A tryptophan on one of the target's helices was the most distinctive residue of this site, set among methionines, a phenylalanine and several charged side chains. The target was the DNA starvation/stationary phase protection protein from Persicobacteraceae, and the binder a 64-residue minibinder.

Target sequence: MKKTNIGMLPEHRKEVAMLLNTVLADEFALYIKTKKYHWNMGGMEFISLHKFLDELAEQQLELIDEIAERNLHIGEYAIGSLSAFQKLTNMVEDDEAKDVKEMIANLVNDHETLIRYLRAHADEVLDKYKDAGTNDYFIQWMEAHEKIAWMLRAHLS

Starting binder: SVEEKLAQIMRDFARMDELYAELFRLQNDPGGSQGDIEAVEAQIEEVFQRILREPDDAWEEYRQ

Folding the sequences together gives this model.
């Protein structure tokens, strides 16, 4: 197999892959929580929100594919086991929330946690690792989650 | 404004819940019309797509 030669140092590709795999773990954890709340959100007055969470989960699956594929584009491998996700994620699991407002508050906190991670590392991947491509993805993913958090936060007013 | 867009999104969520209540009523009515069901389903889809599009629209006006 031909080695990756895309103008990134091998050690920089490894560092960026670690960041990407952390984001991947976070997105998977967020996907699971979104599906969990979607399954467990009941009542006629919450049907629209119930459907909206299902749509968010579909968008999150698309982001998951993008994150995993970016690892491959830079010549690294995406993680893909439950134990690897658990080890890397910054997300806090929730088995307790039963109230719709509590579920939405937890999701807002989760999206904001991922937003802060993406913001904190976006300049690093460009400046330290010279990876403008991953910087651009981090900004796009951060903005996508900012929009989602904004919409979810409105339900808490 | 961004605040006005968010308020519209929240009204759209409420509208969608109203439409689902109407849909369930029609589906459980022995005299219910398939055409009426399809019309409500189309309205639900239109409102849902508006909900999904509205955040992008709010951000687009600041990118120009």
């Amino acid at each position: 197999m031909k080695k990756t030669n895309i103008g990134m140092l091998p050690e920089h590709r490894k560092e960026v892959a670690m960041l990407l795999n952390t984001v991947l773990a976070d997105e998977f954890a967020l996907y699971i929580k979104t599906k969990k709340y979607h399954w467990n959100m009941g009542g006629m007055e919450f049907i629209s929100l119930h459907k909206f969470l299902d749509e968010l989960a579909e968008q999150q699956l698309e982001l998951i594919d993008e994150i995993a594929e970016r690892n491959l584009h830079i010549g690294e491998y995406a993680i893909g086991s439950l134990s690897a996700f658990q080890k890397l994620t910054n997300m806090v699991e929730d088995d307790e929330a039963k109230d719709v407002k509590e579920m939405i508050a937890n999701l807002v906190n989760d999206h904001e946690t991922l937003i802060r991670y993406l913001r904190a590392h976006a300049d690093e991947v460009l400046d330290k690792y010279k990876d403008a491509g991953t910087n651009d993805y981090f900004i796009q993913w951060m903005e996508a989650h900012e929009k989602i958090a904004w919409m979810l936060r409105a339900h808490l007013s | 404004s961004v605040e006005e867009k968010l308020a519209q999104i929240m009204r759209d969520f409420a509208r969608m819940d109203e439409l689902y209540a109407e849909l369930f009523r029609l589906q459980n009515d022995p005299g219910g019309s398939q055409g009426d069901i399809e019309a409500v389903e189309a309205q639900i889809e239109e409102v849902f797509q508006r909900i999904l599009r509205e955040p992008d629209d709010a951000w687009e006006e600041y990118r120009q």

All structures and binding outcomes here were computed, and none was measured.

At the start, the binder's first helix laid V2, L6 and I9 against that tryptophan, W150, and continued through M10, F13 and D17 toward target S48 and the M44 loop. Its second helix ran back past target F52 and E55 to K147 and E143. Each round mutated the best design so far, the parent.

Round 1 combined A21E in the first helix with Y62H in the second, and predicted affinity fell. Binder A21 had only grazed target M44, and Y62 had no consistent partner. The variant could not be placed reliably, a loss those sparse contacts did not explain, and the parent stayed.

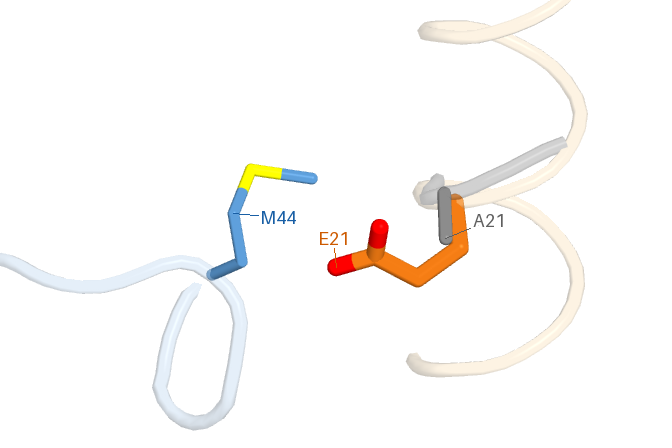
A21E near target M44, overlaid on the parent's pose, with the old side chain gray, the new one orange and target residues blue. Only one of the repeated predictions is pictured each time, with dashes for its possible hydrogen bonds; only those that persist from model to model count as bonds in the text.

Round 2 made M16N and D17R in the first helix and was predicted to weaken binding greatly. M16 had rested on target S48 and K51, while D17 hydrogen-bonded to the S48 side chain and the backbone of I47 and S48. No dependable pose emerged. A long cation probably could not replace a short hydrogen-bond acceptor, though losing the methionine may also have mattered.

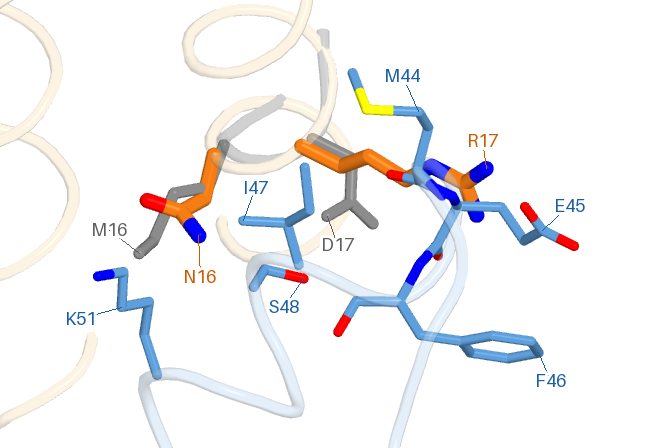
D17R and M16N on the parent's pose, beside target I47, S48 and K51.

In round 3, W59F left predicted affinity essentially unchanged. Both rings lay against target K147 from the second helix, suggesting that the smaller aromatic sufficed for that contact. The parent kept its tryptophan.

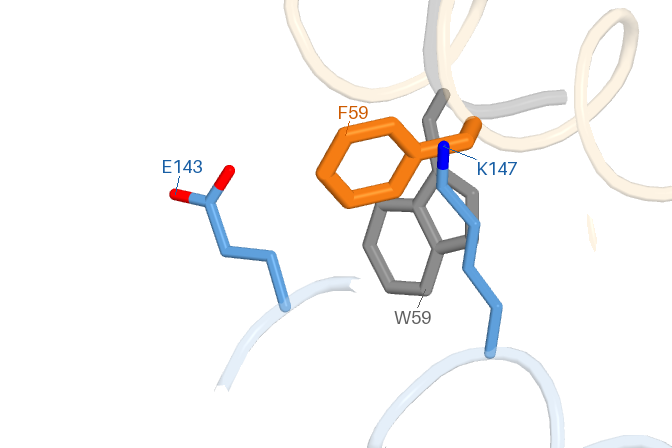
W59F with target E143 and K147.

Round 4 put M10N and F48Q on opposite helices, and the variant was predicted to bind worse. M10 had covered target A154 and H155, and F48 had lain across K51, F52 and E55. The new placement was uncertain. Amides cost more to bury than hydrophobic groups, so either mutation could have been responsible.

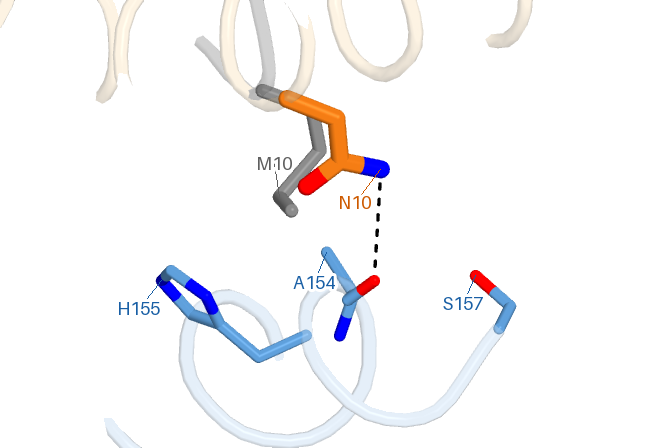
M10N with target A154, H155 and S157.

Round 5 brought P55F and R63Y into the second helix, and predicted affinity rose. The phenylalanine kept the proline's contacts with target W150 and M151 and also reached F52, whereas Y63 only brushed target E143, the arginine's former salt-bridge partner. Binder W59 and Y62 settled onto W150, binder E45 paired with target K51, and binder I9 lost its contacts. Fuller hydrophobic packing was a plausible cause, although neither mutation was tested alone. This became the parent.

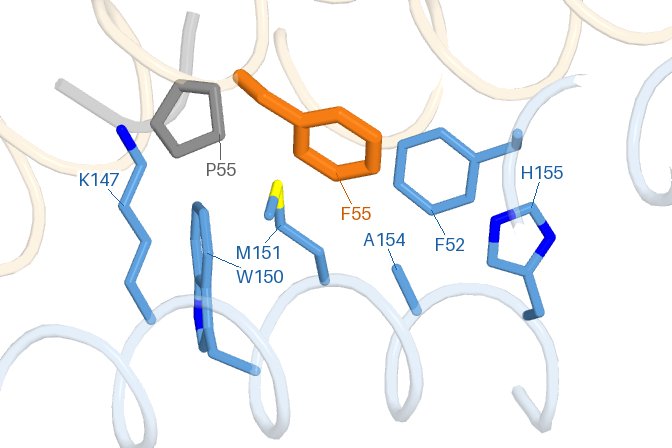
P55F among target F52, W150 and M151.

M10R, alone in round 6, was predicted to impair binding. Where the methionine had leaned from the first helix onto target A154 and H155, the arginine found no lasting contact. As round 4 had hinted, that patch seemed to prefer a nonpolar partner.

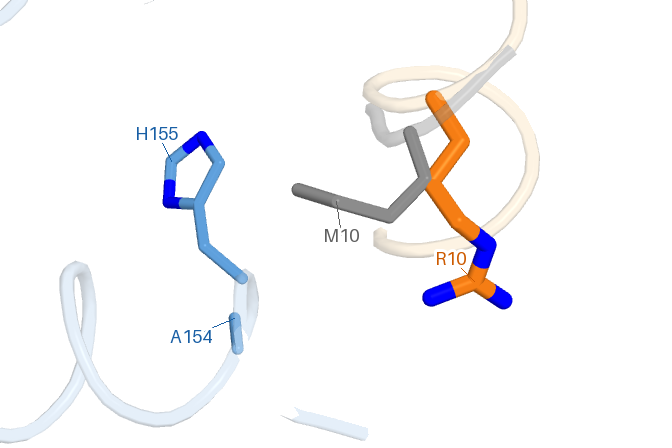
M10R beside target A154 and H155.

With A21K and F48I in round 7, predicted affinity fell sharply. The lysine made firmer contact with target M44, and the isoleucine still met target K51, F52 and E55. However, binder M10 lost target H155, and binder E45 came close to the like-charged target E55. That repulsion, or exchanging a broad ring for a branched side chain, may have contributed, but the retained contacts gave little sign of so large a drop.

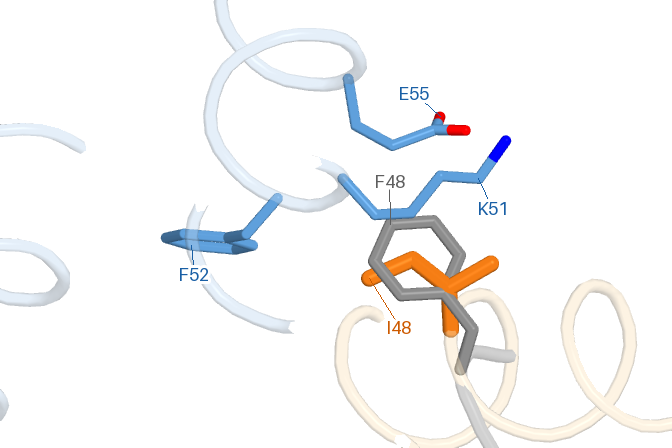
F48I against target K51, F52 and E55.

Round 8 tried V2I and F13R in the first helix, a pair predicted to weaken binding. Position 2 skimmed target W150 either way. The arginine stayed against target F52 and H155, even hydrogen-bonding to the histidine, but gave up the packing and backbone hydrogen bond with S48. The new bond probably did not repay those losses and the cost of a charge in an aromatic environment.

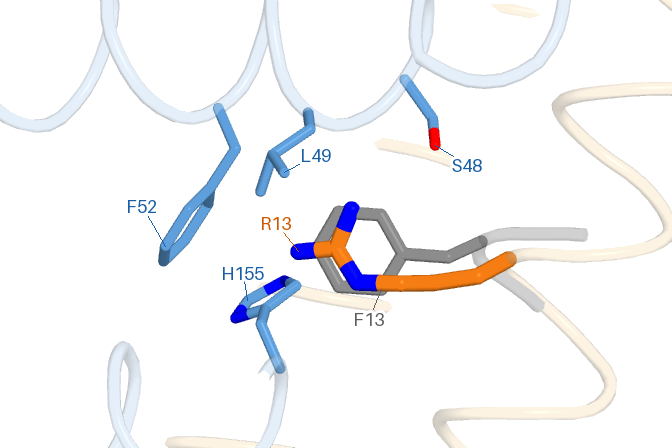
F13R with target S48, L49, F52 and H155.

The round 9 variant, Y20E with L52K, was predicted to bind far worse. Y20 in the first helix had covered target I47 and K51, and L52 in the second had touched target F52 and E55. Although each new charge might have found an opposite one nearby, no reliable complex was modelled, suggesting that the lost nonpolar surface mattered more.

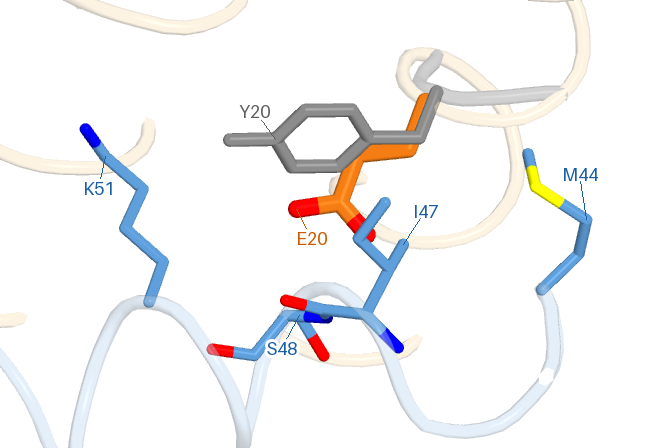
Y20E on the parent's pose, near target I47 and K51.

Round 10 introduced L6Q and F55D, and predicted affinity fell steeply. Both original residues had pressed on target W150, one from each helix, and F55 had also met F52 and M151. The binder no longer had a well-defined position. A carboxylate would be expensive to bury there, and the glutamine may have added to the penalty.

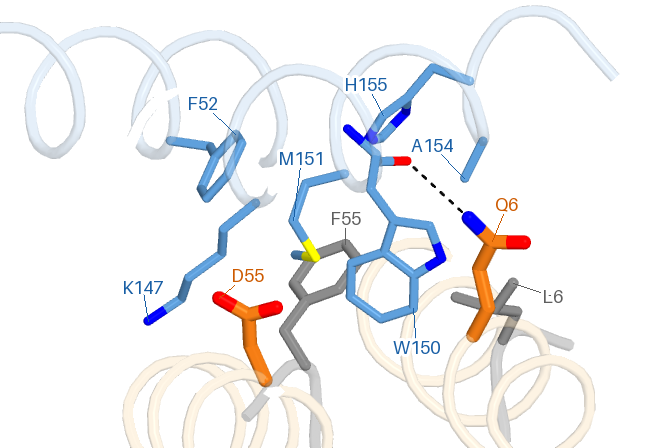
F55D and L6Q around target F52, W150 and M151.

In round 11, F13W and F24H in the first helix were predicted to impair binding. The histidine kept the contact with target M44. The tryptophan added target L49, but binder positions 13 and 17 each lost a backbone-mediated hydrogen bond with S48, and binder M10 came away from A154 and H155. The bulkier ring may have levered its neighbours off the surface.

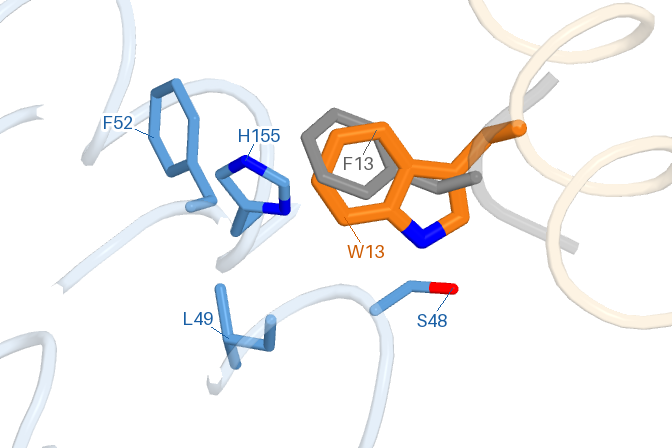
F13W among target S48, L49, F52 and H155.

Round 12 tested L6K by itself, and predicted affinity fell. The lysine still reached from the first helix to target W150, so the contacts alone offered no explanation. Presumably a compact, uncharged leucine suited the indole better than a flexible chain with a charged tip.

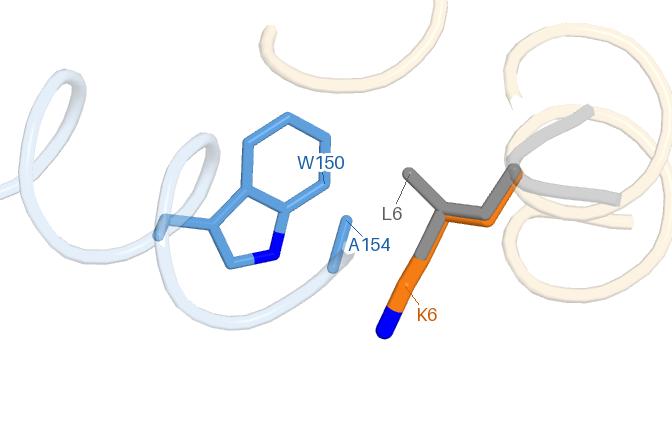
L6K beside target W150 and A154.

Round 13 paired F13L with F55L and was predicted to weaken binding severely. The two rings had converged on target F52 from opposite helices, F13 also touching S48 and H155, and F55 touching W150 and M151. With leucines, the pose became uncertain. Hydrophobicity alone was apparently insufficient, and at least one position seemed to need a ring's size or shape.

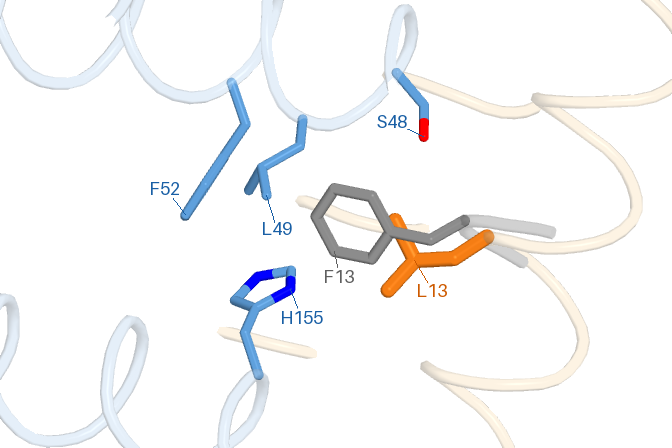
F13L on the parent's pose, with target S48, F52 and H155.

D17N, in round 14, was predicted to improve binding. The asparagine preserved the hydrogen bonds to the side chain and backbone of target S48, and it also lay against target E45 in the loop and bonded to its backbone. Binder Y20 lost target K51. An amide can donate as well as accept hydrogen bonds, and removing a negative charge beside a glutamate probably helped too. N17 was carried forward.

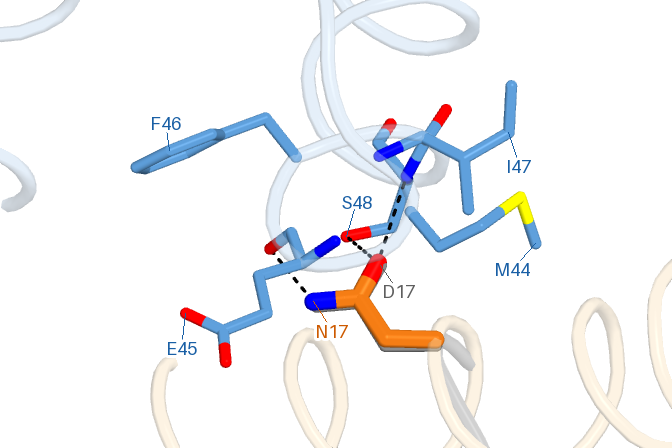
D17N with target E45, I47 and S48.

Round 15 made Y20R and F48Y, giving a variant predicted to bind much worse. Y20 had been resting on target I47, and F48 on target K51, F52 and E55. Without a trustworthy pose, the effects could not be separated, but every variant altering either aromatic residue had so far lost ground.

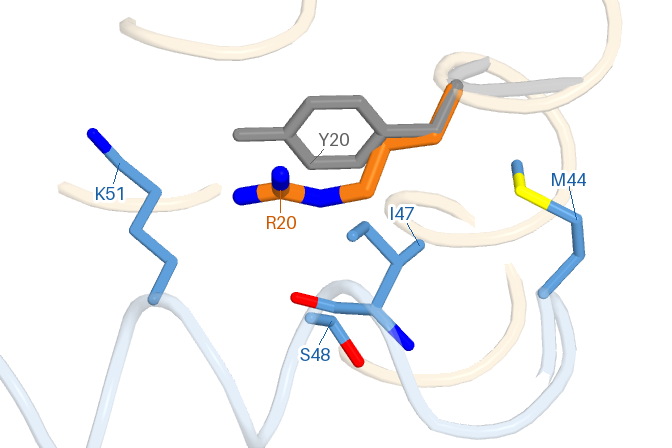
Y20R on the parent's pose, near target M44, I47 and K51.

In round 16, F55W and Y62H in the second helix were predicted to strengthen binding. The indole retained target F52, W150 and M151, extended to L56, K147 and I148, and W55 hydrogen-bonded to the K147 backbone. H62 stayed on W150, while binder V2 closed onto W150 and I9 regained M151. The new contacts pointed to the tryptophan as the likelier contributor, without isolating it. Both mutations entered the parent.

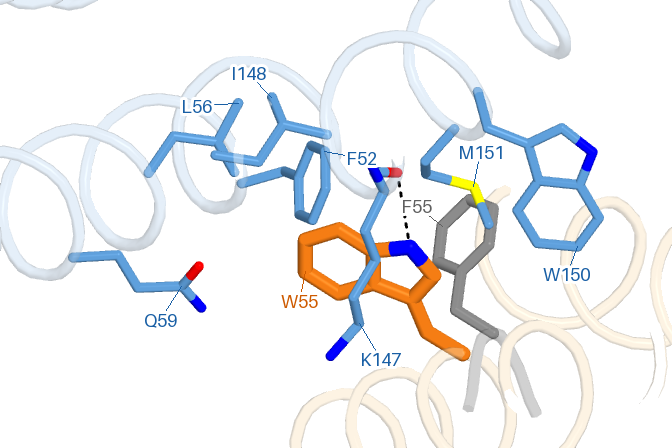
F55W among target F52, L56, K147, I148, W150 and M151.

Round 17 placed L52I and A58F in the second helix, and predicted affinity fell. The isoleucine kept target E55, and F58 added packing and a backbone hydrogen bond with target K147 while still touching W150. Despite further gains elsewhere, binder W55 lost target L56, I9 lost M151, and the salt bridge from binder E45 to target K51 broke. The larger residue may have shifted the binder's seating.

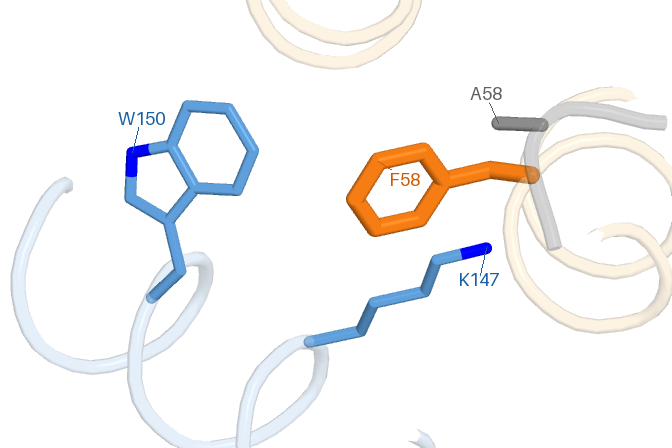
A58F with target K147 and W150, the parent overlaid on the new pose.

A58E alone, in round 18, was predicted to impair binding greatly. The glutamate engaged target K147 but left W150. Again binder I9 lost target M151 and the salt bridge to target K51 disappeared, and binder F48 also parted from target E55. Together with the previous round, this suggested that a small residue at 58 let the helices sit favorably.

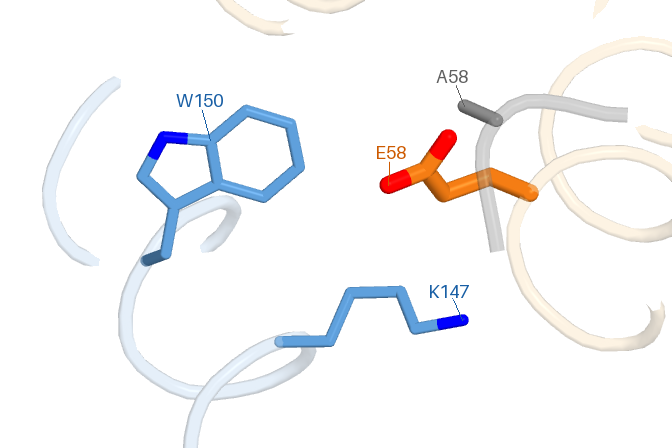
A58E beside target K147 and W150, the parent overlaid on the new pose.

Round 19 made M10L and F24V in the first helix, and predicted affinity stayed about level. Leucine reproduced the methionine's contacts with target A154 and H155, consistent with a nonpolar preference, while valine scarcely reached target M44. Neither mutation was kept.

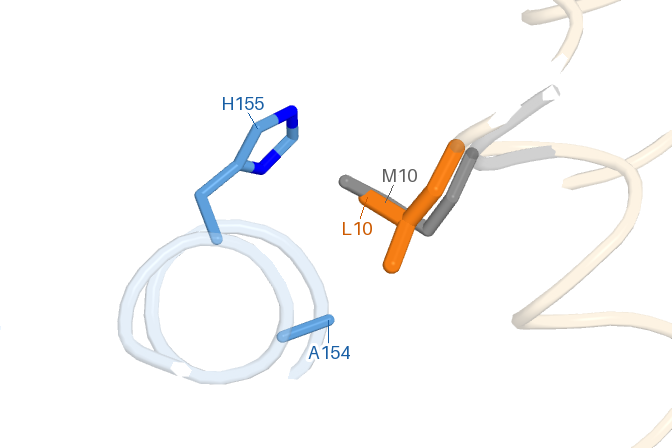
M10L against target A154 and H155.

The best design was therefore the one from round 16, carrying D17N, P55W, Y62H and R63Y relative to the start. It was predicted to bind far better than the starting binder, with a confidently modelled interface in which Y63 now packed against and hydrogen-bonded to target E143.

Final binder: SVEEKLAQIMRDFARMNELYAELFRLQNDPGGSQGDIEAVEAQIEEVFQRILREWDDAWEEHYQ

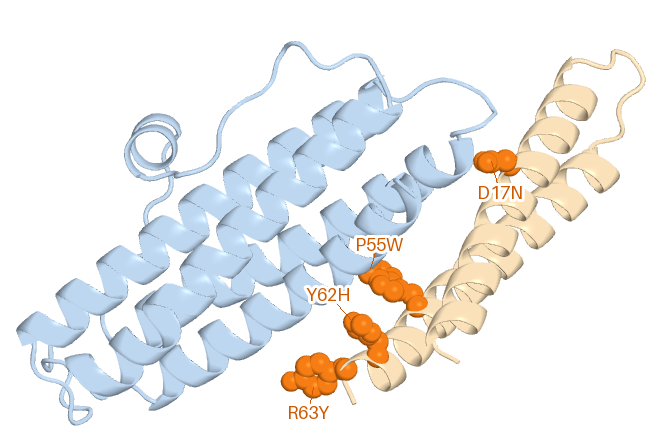
The final complex, with the target pale blue, the binder pale orange and the side chains that differ from the start as orange spheres.

Against this target, the predictions favored a large aromatic at binder position 55, best of all tryptophan, filling the space between target F52, W150 and M151. Around it they favored phenylalanine at 13, leucine at 6, methionine or leucine at 10, and a small alanine at 58. Near target E45 and S48, they preferred a neutral amide at binder 17 that could hydrogen-bond to the backbone. Binder Y20 and F48 looked worth preserving, although that evidence came only from paired mutations, while 59 tolerated a smaller ring and 24 accepted valine alongside M10L.

The predictions disfavored charged or polar replacements in the binder's hydrophobic face, even near a complementary target charge, as well as extra bulk at 13 or 58 and shrinking both 13 and 55 to leucine. Added contacts appeared to help only when the rest of the interface stayed largely in place.